The target, gamma-glutamylcyclotransferase from Paludibaculum (possibly one domain of the protein): MATFETEFLFVYGTLMSGVDNQWSLRLWRACGQPSEAKVPGRLYTLGGYPGMKDPLDGEAAWVHGQLAQLPDSPALLADLDAYEGDEFVRLRRTATLRDGRIVPVQVYMYQPEVDENQRIWSGRFTFAQ

The starting nanobody: QVQLVESGGGLVQAGGSLKVSCAASGRSIITSAMAWFRQAPGKEREFVSGIRYGGYSRYADSVKGRFTISRDNTKNTVSLQMDSLKPEDTAVYYCAASKYGFAGASLADDYDYWGQGTQVTVSS

This is the structural model for those sequences.
């Protein structure tokens, strides 16, 4: 039986380290230092924030972001789910770290339809100022 | 600096409608999430409705179905259409904005910029 006690959250938008909001600060205070990682996927701009979709079958597409090692805190995850809202669903995926290690992660995946002209081909979201 | 200026408040009879608007000015808020909060006398400021830059909106249970939030990103404005107004909707309504296009929580601390407020009074 697989254990769910050691979990990582992959973040690629407003929850990344260095983003000036209380939820990012709360996440990183609880989880320590971020690790750089990538997850197979397609990244889209949603008008000032990003959303991630799965890659097409066989597609070599990557979303770049950060891993947070989650504490054993169901309240934190519940609060993050409420923060993300129902535009996103937290699902399990696989991340690759810079050193090549492969780890299971949870990721907020964008649910509504997207337009391909919103695609961020670099797979990295940058906040506009 | 970002400045938020509310307008459209006033006195209305119970069951009536009112629209409040908020204009953002100063530095560009191309990607701000925006929200309305309200504060009635003797009560804490409470979340009313919020809208992400991309249009995803949320409502407090007490106003759901009666209030509609909308935004015009070309004019950097957000509006709140309030229908079927009740005396308990009487409050100062505050416009709020975040630095980012995303604000998910209904907490005042999620918002970085605040307007001066506009009074809405609903008579019975």
């Amino acid at each position: 039986m697989a254990t769910f006690e050691t979990e990582f959250l992959f973040v690629y938008g407003t929850l990344m380290s260095g983003v000036d909001n209380q939820w990012s600060l709360r996440l990183w205070r609880a989880c320590g230092q971020p690790s750089e990682a990538k997850v197979p996927g397609r990244l889209y701009t949603l008008g000032g924030y990003p959303g991630m979709k799965d890659p097409l079958d066989g597609e070599a597409a990557w979303v770049h972001g950060q891993l947070a090692q989650l504490p054993d805190s169901p309240a934190l995850l519940a609060d993050l789910d409420a923060y993300e809202g129902d535009e996103f669903v937290r699902l399990r995926r696989t991340a690759t770290l810079r050193d090549g290690r492969i780890v299971p992660v949870q990721v907020y995946m964008y649910q509504p339809e997207v337009d391909e002209n919103q695609r961020i081909w670099s797979g990295r979201f940058t906040f506009a100022q | 600096q970002v400045q938020l200026v509310e307008s459209g408040g006033g006195l209305v009879q119970a069951g009536g409608s009112l629209k409040v608007s908020c204009a953002a000015s100063g530095r560009s808020i191309i990607t701000s999430a925006m929200a309305w909060f309200r504060q009635a006398p003797g009560k804490e400021r409470e979340f009313v409705s919020g809208i992400r830059y991309g249009g995803y909106s949320r409502y407090a249970d007490s106003v759901k179905g009666r209030f509609t939030i909308s935004r015009d990103n070309t004019k950097n404005t957000v509006s709140l259409q309030m229908d079927s107004l009740k005396p308990e909707d009487t409050a100062v309504y505050y416009c709020a904005a975040s630095k980012y296009g995303f604000a998910g929580a209904s907490l005042a601390d999620d918002y970085d910029y605040w307007g001066q407020g506009t009074q809405v009074t609903v008579s019975s």

The site on the target combines helical residues (Q22, W23, A82, Y83 and E84), strand residues (Y49 and F88) and loops (T14, D20, N21, L46 to G48, G85 to E87, and A128). It offers aromatic surfaces, acidic side chains and glycine-rich stretches of backbone. All the structures and binding effects here are inferred by computation, and none has been observed in an experiment.

Residues are numbered sequentially along each chain, without an antibody numbering scheme. Each round edits the parent sequence, meaning the best design so far, and is judged against it. Initially that is the starting nanobody, which has no reliably predicted position on the target.

Q: What happens with D110->E, in the nanobody's CDR3?

A: It underperforms in silico. The edit keeps the negative charge and extends it by one carbon. Neither version settles into a trustworthy pose, so there are no contacts to explain the drop, and D110 stays.

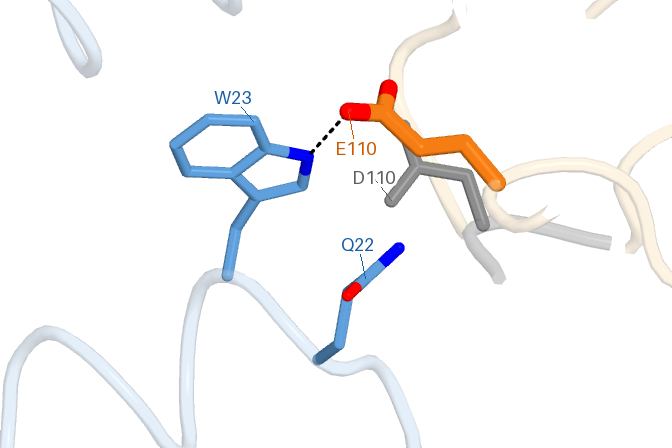
D110->E beside target Q22 and W23, with the old side chain in gray, the new one in orange and target residues in blue. Throughout, dashed lines are the polar contacts of just the one model drawn; the discussion ignores those that don't recur across predictions.

Q: How about Y53->F in CDR2, together with F102->Y in CDR3?

A: The pair is predicted to be deleterious. One ring loses a hydroxyl while the other gains one. The binding mode remains uncertain, and this round cannot separate the two effects. Neither edit is kept.

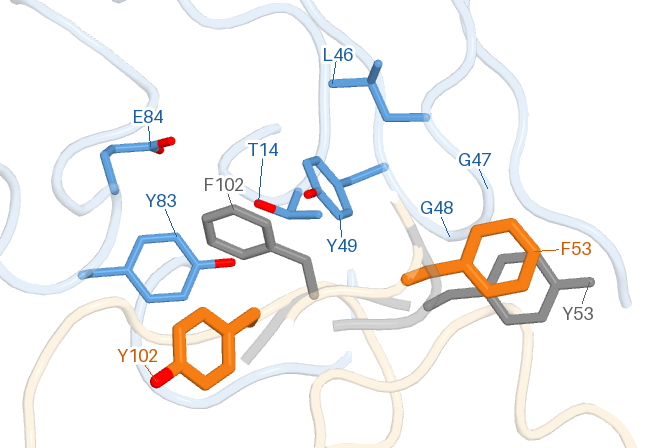
Y53->F and F102->Y, with target T14, L46 to Y49, Y83 and E84.

Q: What do Y100->K and D109->S do in CDR3?

A: Together they are predicted to diminish binding. Trading a ring for lysine and removing an acid makes the loop more positive. That might seem attractive for a site with several acids, but no dependable pose emerges, and both edits are dropped.

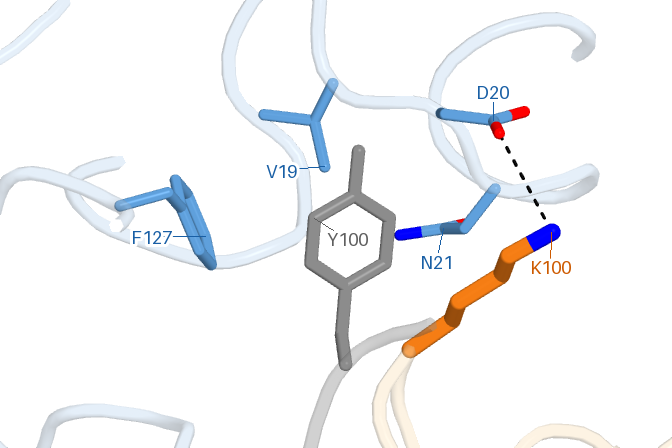
Y100->K, with target V19, D20, N21 and F127.

Q: And K99->R, also in CDR3?

A: This variant underperforms the parent sequence in silico. Arginine retains the charge and offers more hydrogen-bond donors, yet the nanobody's placement is still unresolved. K99 remains.

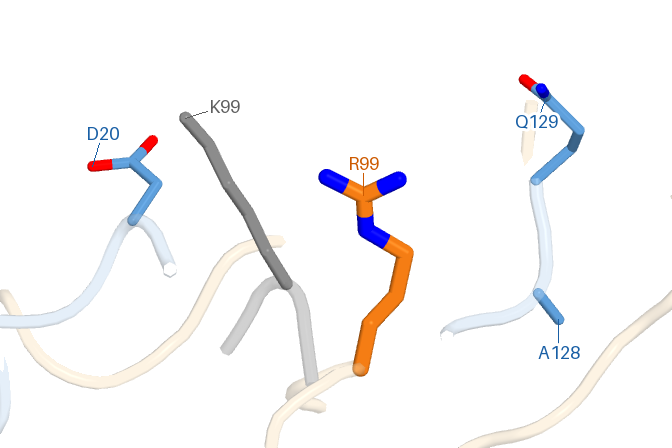
K99->R, with target D20, A128 and Q129.

Q: What is the effect of G101->S in CDR3?

A: The predicted effect is deleterious. Serine adds a small polar side chain and restricts the backbone more than glycine does. Without a credible complex, we cannot tell whether either matters, and the glycine is retained.

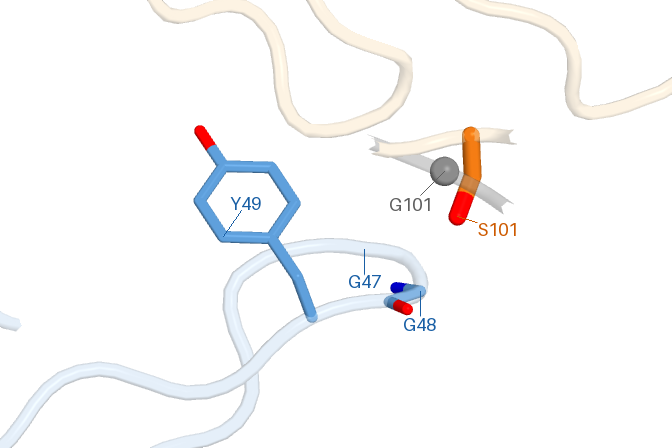
G101->S, with target G47, G48 and Y49.

Q: What comes of R52->D in CDR2?

A: Binding is predicted to diminish. A long, positive side chain becomes a short, negative one, which could be unwelcome near the site's acids. That is only a guess, since neither design docks convincingly. The parent sequence keeps R52.

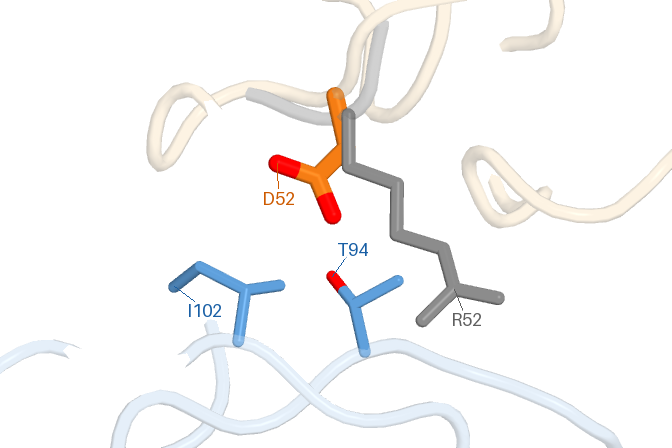
R52->D, with the old binder laid onto the new pose and target T94 and I102 drawn.

Q: How does T31->V in CDR1 fare alongside G54->D in CDR2?

A: The combination underperforms in silico. Valine replaces threonine's hydroxyl with a methyl group, while aspartate puts a charge where there was no side chain. The pose is too uncertain to suggest a cause, and both edits are discarded.

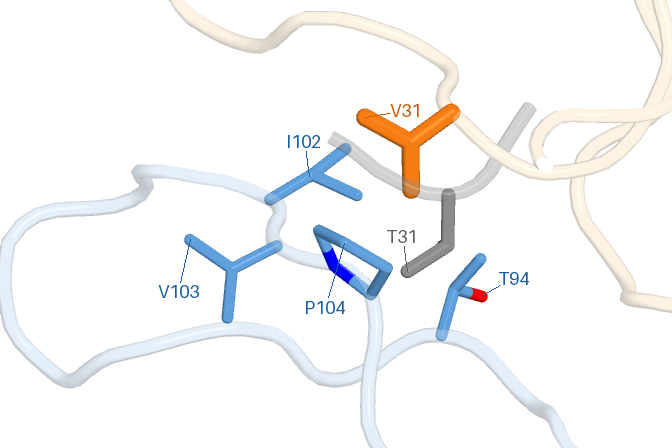
T31->V, with the old binder laid onto the new pose and target T94, I102, V103 and P104 drawn.

Q: What does Y53->F do by itself?

A: It is predicted to be neutral. Removing the hydroxyl from this CDR2 ring leaves the placement unresolved and the parent sequence unchanged. In hindsight, F102->Y looks the likelier source of the second round's decline, although it was not tested alone.

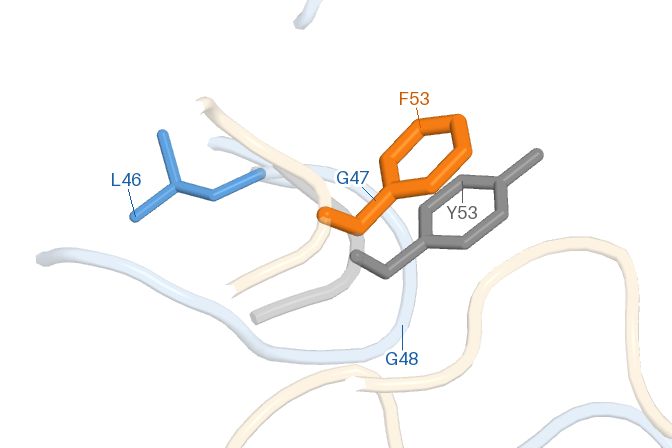
Y53->F, with target L46, G47 and G48.

Q: What about T31->Y in CDR1 with Y53->S in CDR2?

A: This pair is predicted to boost binding greatly, and the nanobody now adopts a well-defined pose. Its Y31 rests against target G47 and A128, while its S53 hydrogen-bonds to the backbone of target L46 and G48.

Glycines leave the target's main chain accessible, which plausibly suits both a flat ring lying over it and a short hydroxyl-bearing side chain tucked beside it. Tyrosine or phenylalanine at 53 may be too bulky for that approach. The edits arrive together, so they share the credit, and both enter the parent sequence.

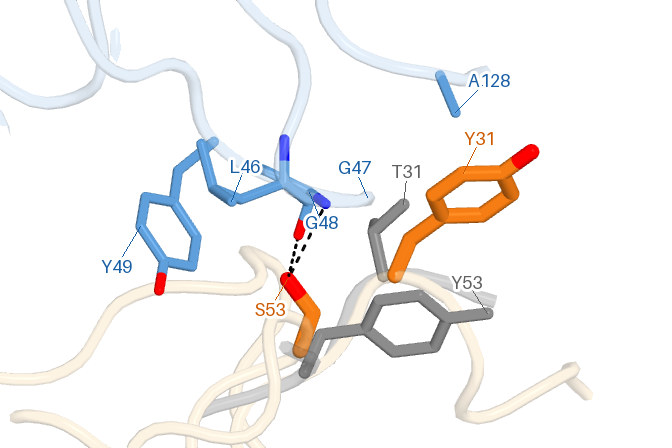
T31->Y and Y53->S, with target L46 to Y49 and A128.

Q: How do F102->L and D110->I, both in CDR3, compare?

A: They underperform badly in silico. In the parent sequence, the nanobody's F102 nestles among target T14, Y49, Y83, E84 and F88, and its D110 hydrogen-bonds to target Q22 and W23. Leucine has a different shape from the ring, and isoleucine's side chain cannot form hydrogen bonds. Either change might explain why the defined pose disappears. Both are rejected.

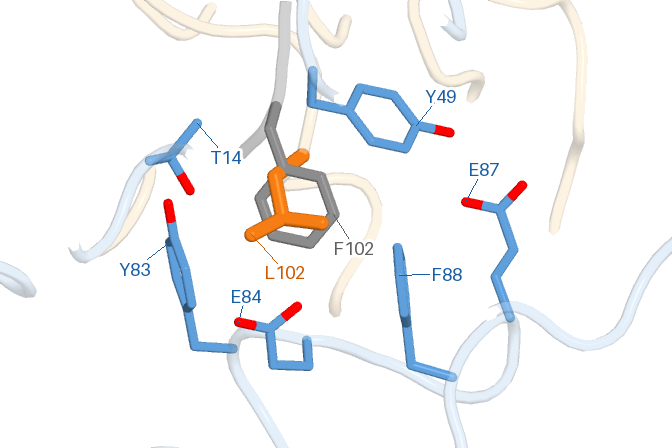
F102->L, with target T14, Y49, Y83, E84, E87 and F88.

Q: What follows from combining G101->S and F102->N?

A: The pair is predicted to be strongly deleterious. The nanobody's G101 only grazes target G48 and Y49, whereas F102 occupies the neighboring aromatic pocket. After the edits, the complex can no longer be modelled with confidence. Asparagine may be too short for the pocket, but G101->S also fared poorly alone, so the blame is uncertain. Neither is carried forward.

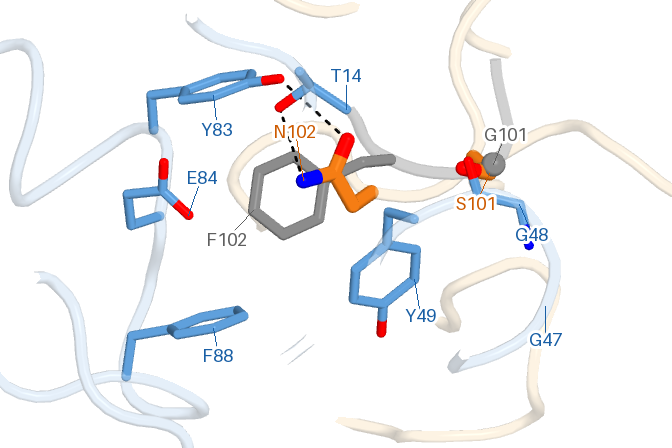
G101->S and F102->N, with target T14, G47 to Y49, Y83, E84 and F88.

Q: And F102->Q on its own?

A: It outperforms the parent sequence in silico. Glutamine still lies against target Y49 and Y83, and although it gives up the ring's contact with F88, it hydrogen-bonds to target T14 and E84. Next door, the nanobody's G101 gains a main-chain hydrogen bond with the backbone of target G48.

The pocket seems to reward a side chain that can meet its polar groups while staying against its aromatic walls. Glutamine, one carbon longer than asparagine, appears to have the right reach. Q102 joins the parent sequence.

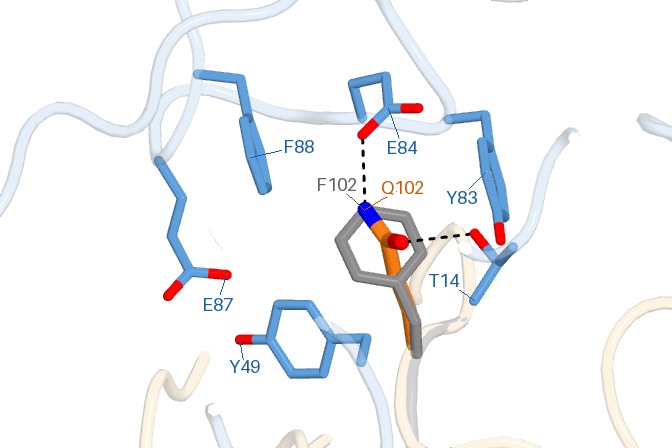
F102->Q, with target T14, Y49, Y83, E84, E87 and F88.

Q: What does R58->I change in CDR2?

A: Its predicted effect is neutral. The nanobody's R58 only brushes target A82 and G85, and isoleucine makes no lasting contact. Nearby, the nanobody's Y56 loses its hydrogen bond to target D86. This edge of the interface seems to contribute little at this stage, but with nothing gained, R58 stays.

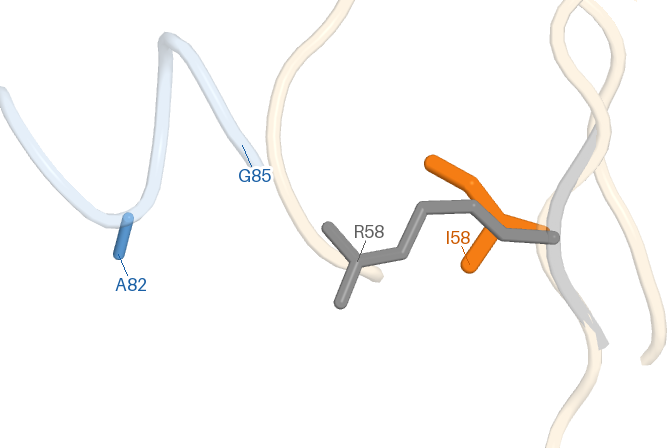
R58->I, with target A82 and G85.

Q: How do Q102->W and D109->Q play out in CDR3?

A: They are predicted to diminish binding sharply. W102 contacts target T14, N21, Y49 and Y83 but lacks glutamine's hydrogen bonds to T14 and E84. Q109 does form a hydrogen bond to target Q22, which D109 hardly reached.

Farther away, the nanobody's Y31 loses contact with target G48 and A128, and its S53 shifts a hydrogen bond from the backbone of target G48 to that of G47. The large indole may be nudging the whole nanobody out of position, though the paired edit leaves that unproven. Both edits are set aside.

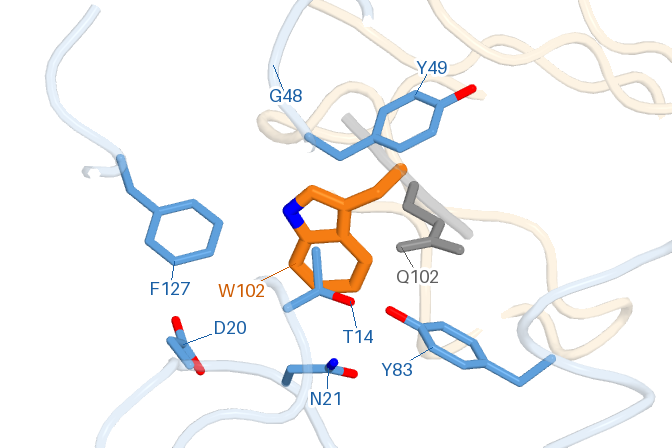
Q102->W, with target T14, D20, N21, G48, Y49, Y83 and F127.

Q: What happens with Y31->W in CDR1 and R52->K in CDR2?

A: The variant underperforms by a wide margin in silico. W31 keeps tyrosine's contacts with target G47 and A128 but misses G48. Like arginine, K52 leans on target Y49, forms a salt bridge with E87 and bonds to the E84 backbone, but it loses the hydrogen bond to the Y83 backbone. The nanobody's D110 picks up some contact with target W23.

Arginine's branched tip can serve more partners than lysine's amine, so charge alone may not suffice here. Still, the contact changes are modest for such a large drop, and neither edit is isolated. Y31 and R52 remain.

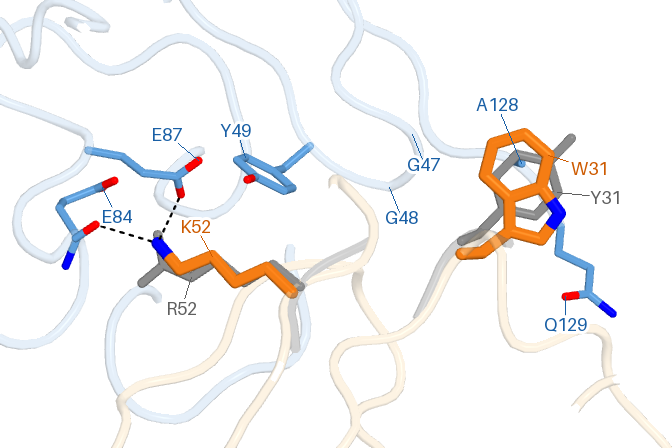
Y31->W and R52->K, with target G47 to Y49, E84, E87, A128 and Q129.

Q: What is the result of Y100->N and L107->Y in CDR3?

A: The pair is predicted to be highly beneficial. The nanobody's Y100 lay against target V19, D20 and F127, with a hydrogen bond to the D20 backbone. N100 instead sits against target N21 and hydrogen-bonds to Y83. At 107, tyrosine takes over leucine's contact with target W23. Elsewhere, the nanobody's R58 gains a hydrogen bond to the backbone of target A82, while its G101 loses the one to target G48.

A compact amide may fit better beside the pocket, and an aromatic ring may be a better partner for tryptophan. Their separate contributions are unknown, and both pass into the parent sequence.

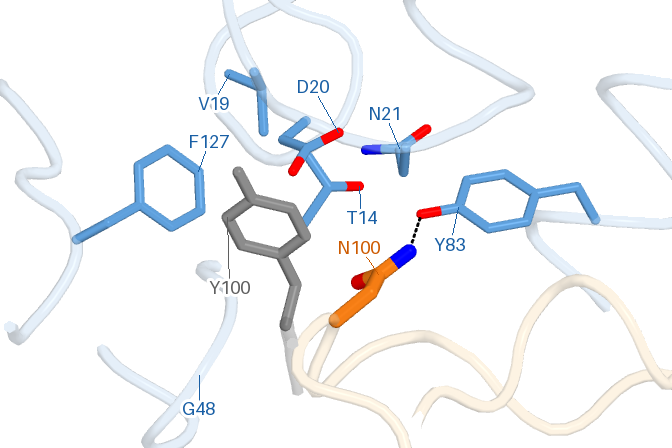
Y100->N, with target T14, V19 to N21, G48, Y83 and F127.

Q: What do N100->W and Q102->Y do in the same loop?

A: Together they are predicted to diminish binding substantially. W100 spreads across target V19, D20, N21 and F127 but forfeits the hydrogen bond to Y83. Y102 contacts target T14, Y49, Y83, E84 and F88 and hydrogen-bonds to both the side chain and backbone of E84, yet loses the hydrogen bond to T14.

Broader contact does not help here. The lost bonds to target Y83 and T14 may matter more, or the large rings may crowd the loop. Neither edit is kept.

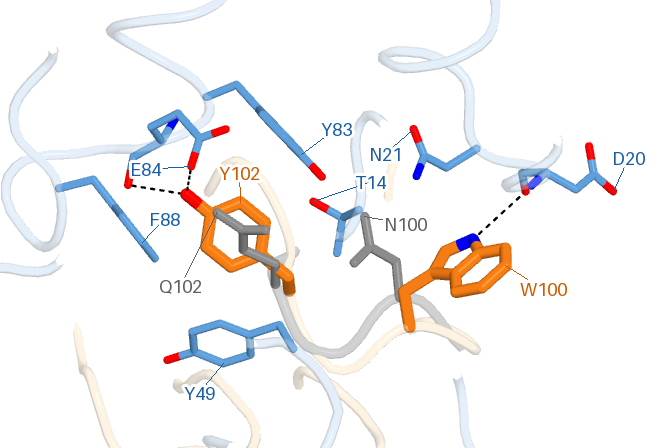
N100->W and Q102->Y, with target T14, D20, N21, Y49, Y83, E84 and F88.

The best design overall carries T31->Y, Y53->S, Y100->N, F102->Q and L107->Y. It far outperforms the starting nanobody in silico and has a confidently predicted interface.

Its sequence: QVQLVESGGGLVQAGGSLKVSCAASGRSIIYSAMAWFRQAPGKEREFVSGIRSGGYSRYADSVKGRFTISRDNTKNTVSLQMDSLKPEDTAVYYCAASKNGQAGASYADDYDYWGQGTQVTVSS

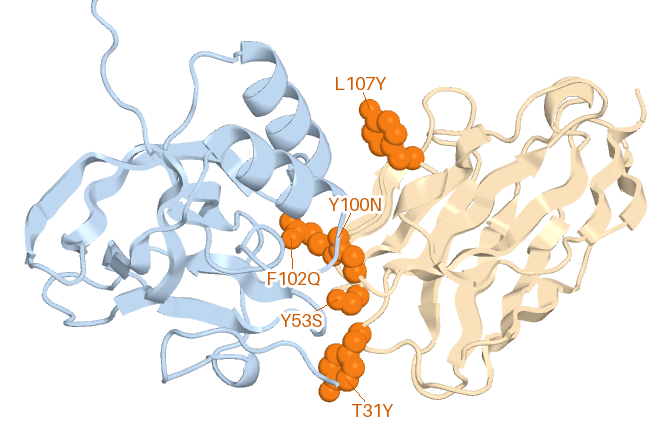
The whole final complex, with the target in pale blue, the nanobody in pale orange and the side chains that differ from the start as orange spheres.

What does this target want from a binder? Along its L46 to G48 loop, the predictions favor a tyrosine at nanobody position 31 and a small hydrogen-bonding serine at 53, with the backbone of the nanobody's G54 bonding to that of target L46. At 52 they favor arginine, which pairs with target E87 and reaches the backbone of Y83 and E84. The nanobody's Y56 and R58 add bonds to target D86 and A82, but seem less decisive.

In CDR3, the predictions favor well-sized amides: glutamine at 102 for target T14 and E84, and asparagine at 100 for target Y83. The best design also places tyrosine at 107 against target W23 and keeps aspartate at 110 to hydrogen-bond with target Q22 and W23.

They disfavor variants with tryptophan at 31, 100 or 102, leucine, asparagine or tyrosine at 102, lysine at 52, or isoleucine at 110, although each of those edits came with a partner. Serine at 101 and aspartate at 52 also fared poorly alone, before a pose emerged. Overall, the modelled site rewards polar groups with the right reach, supported by a few well-placed rings, more than it rewards added bulk.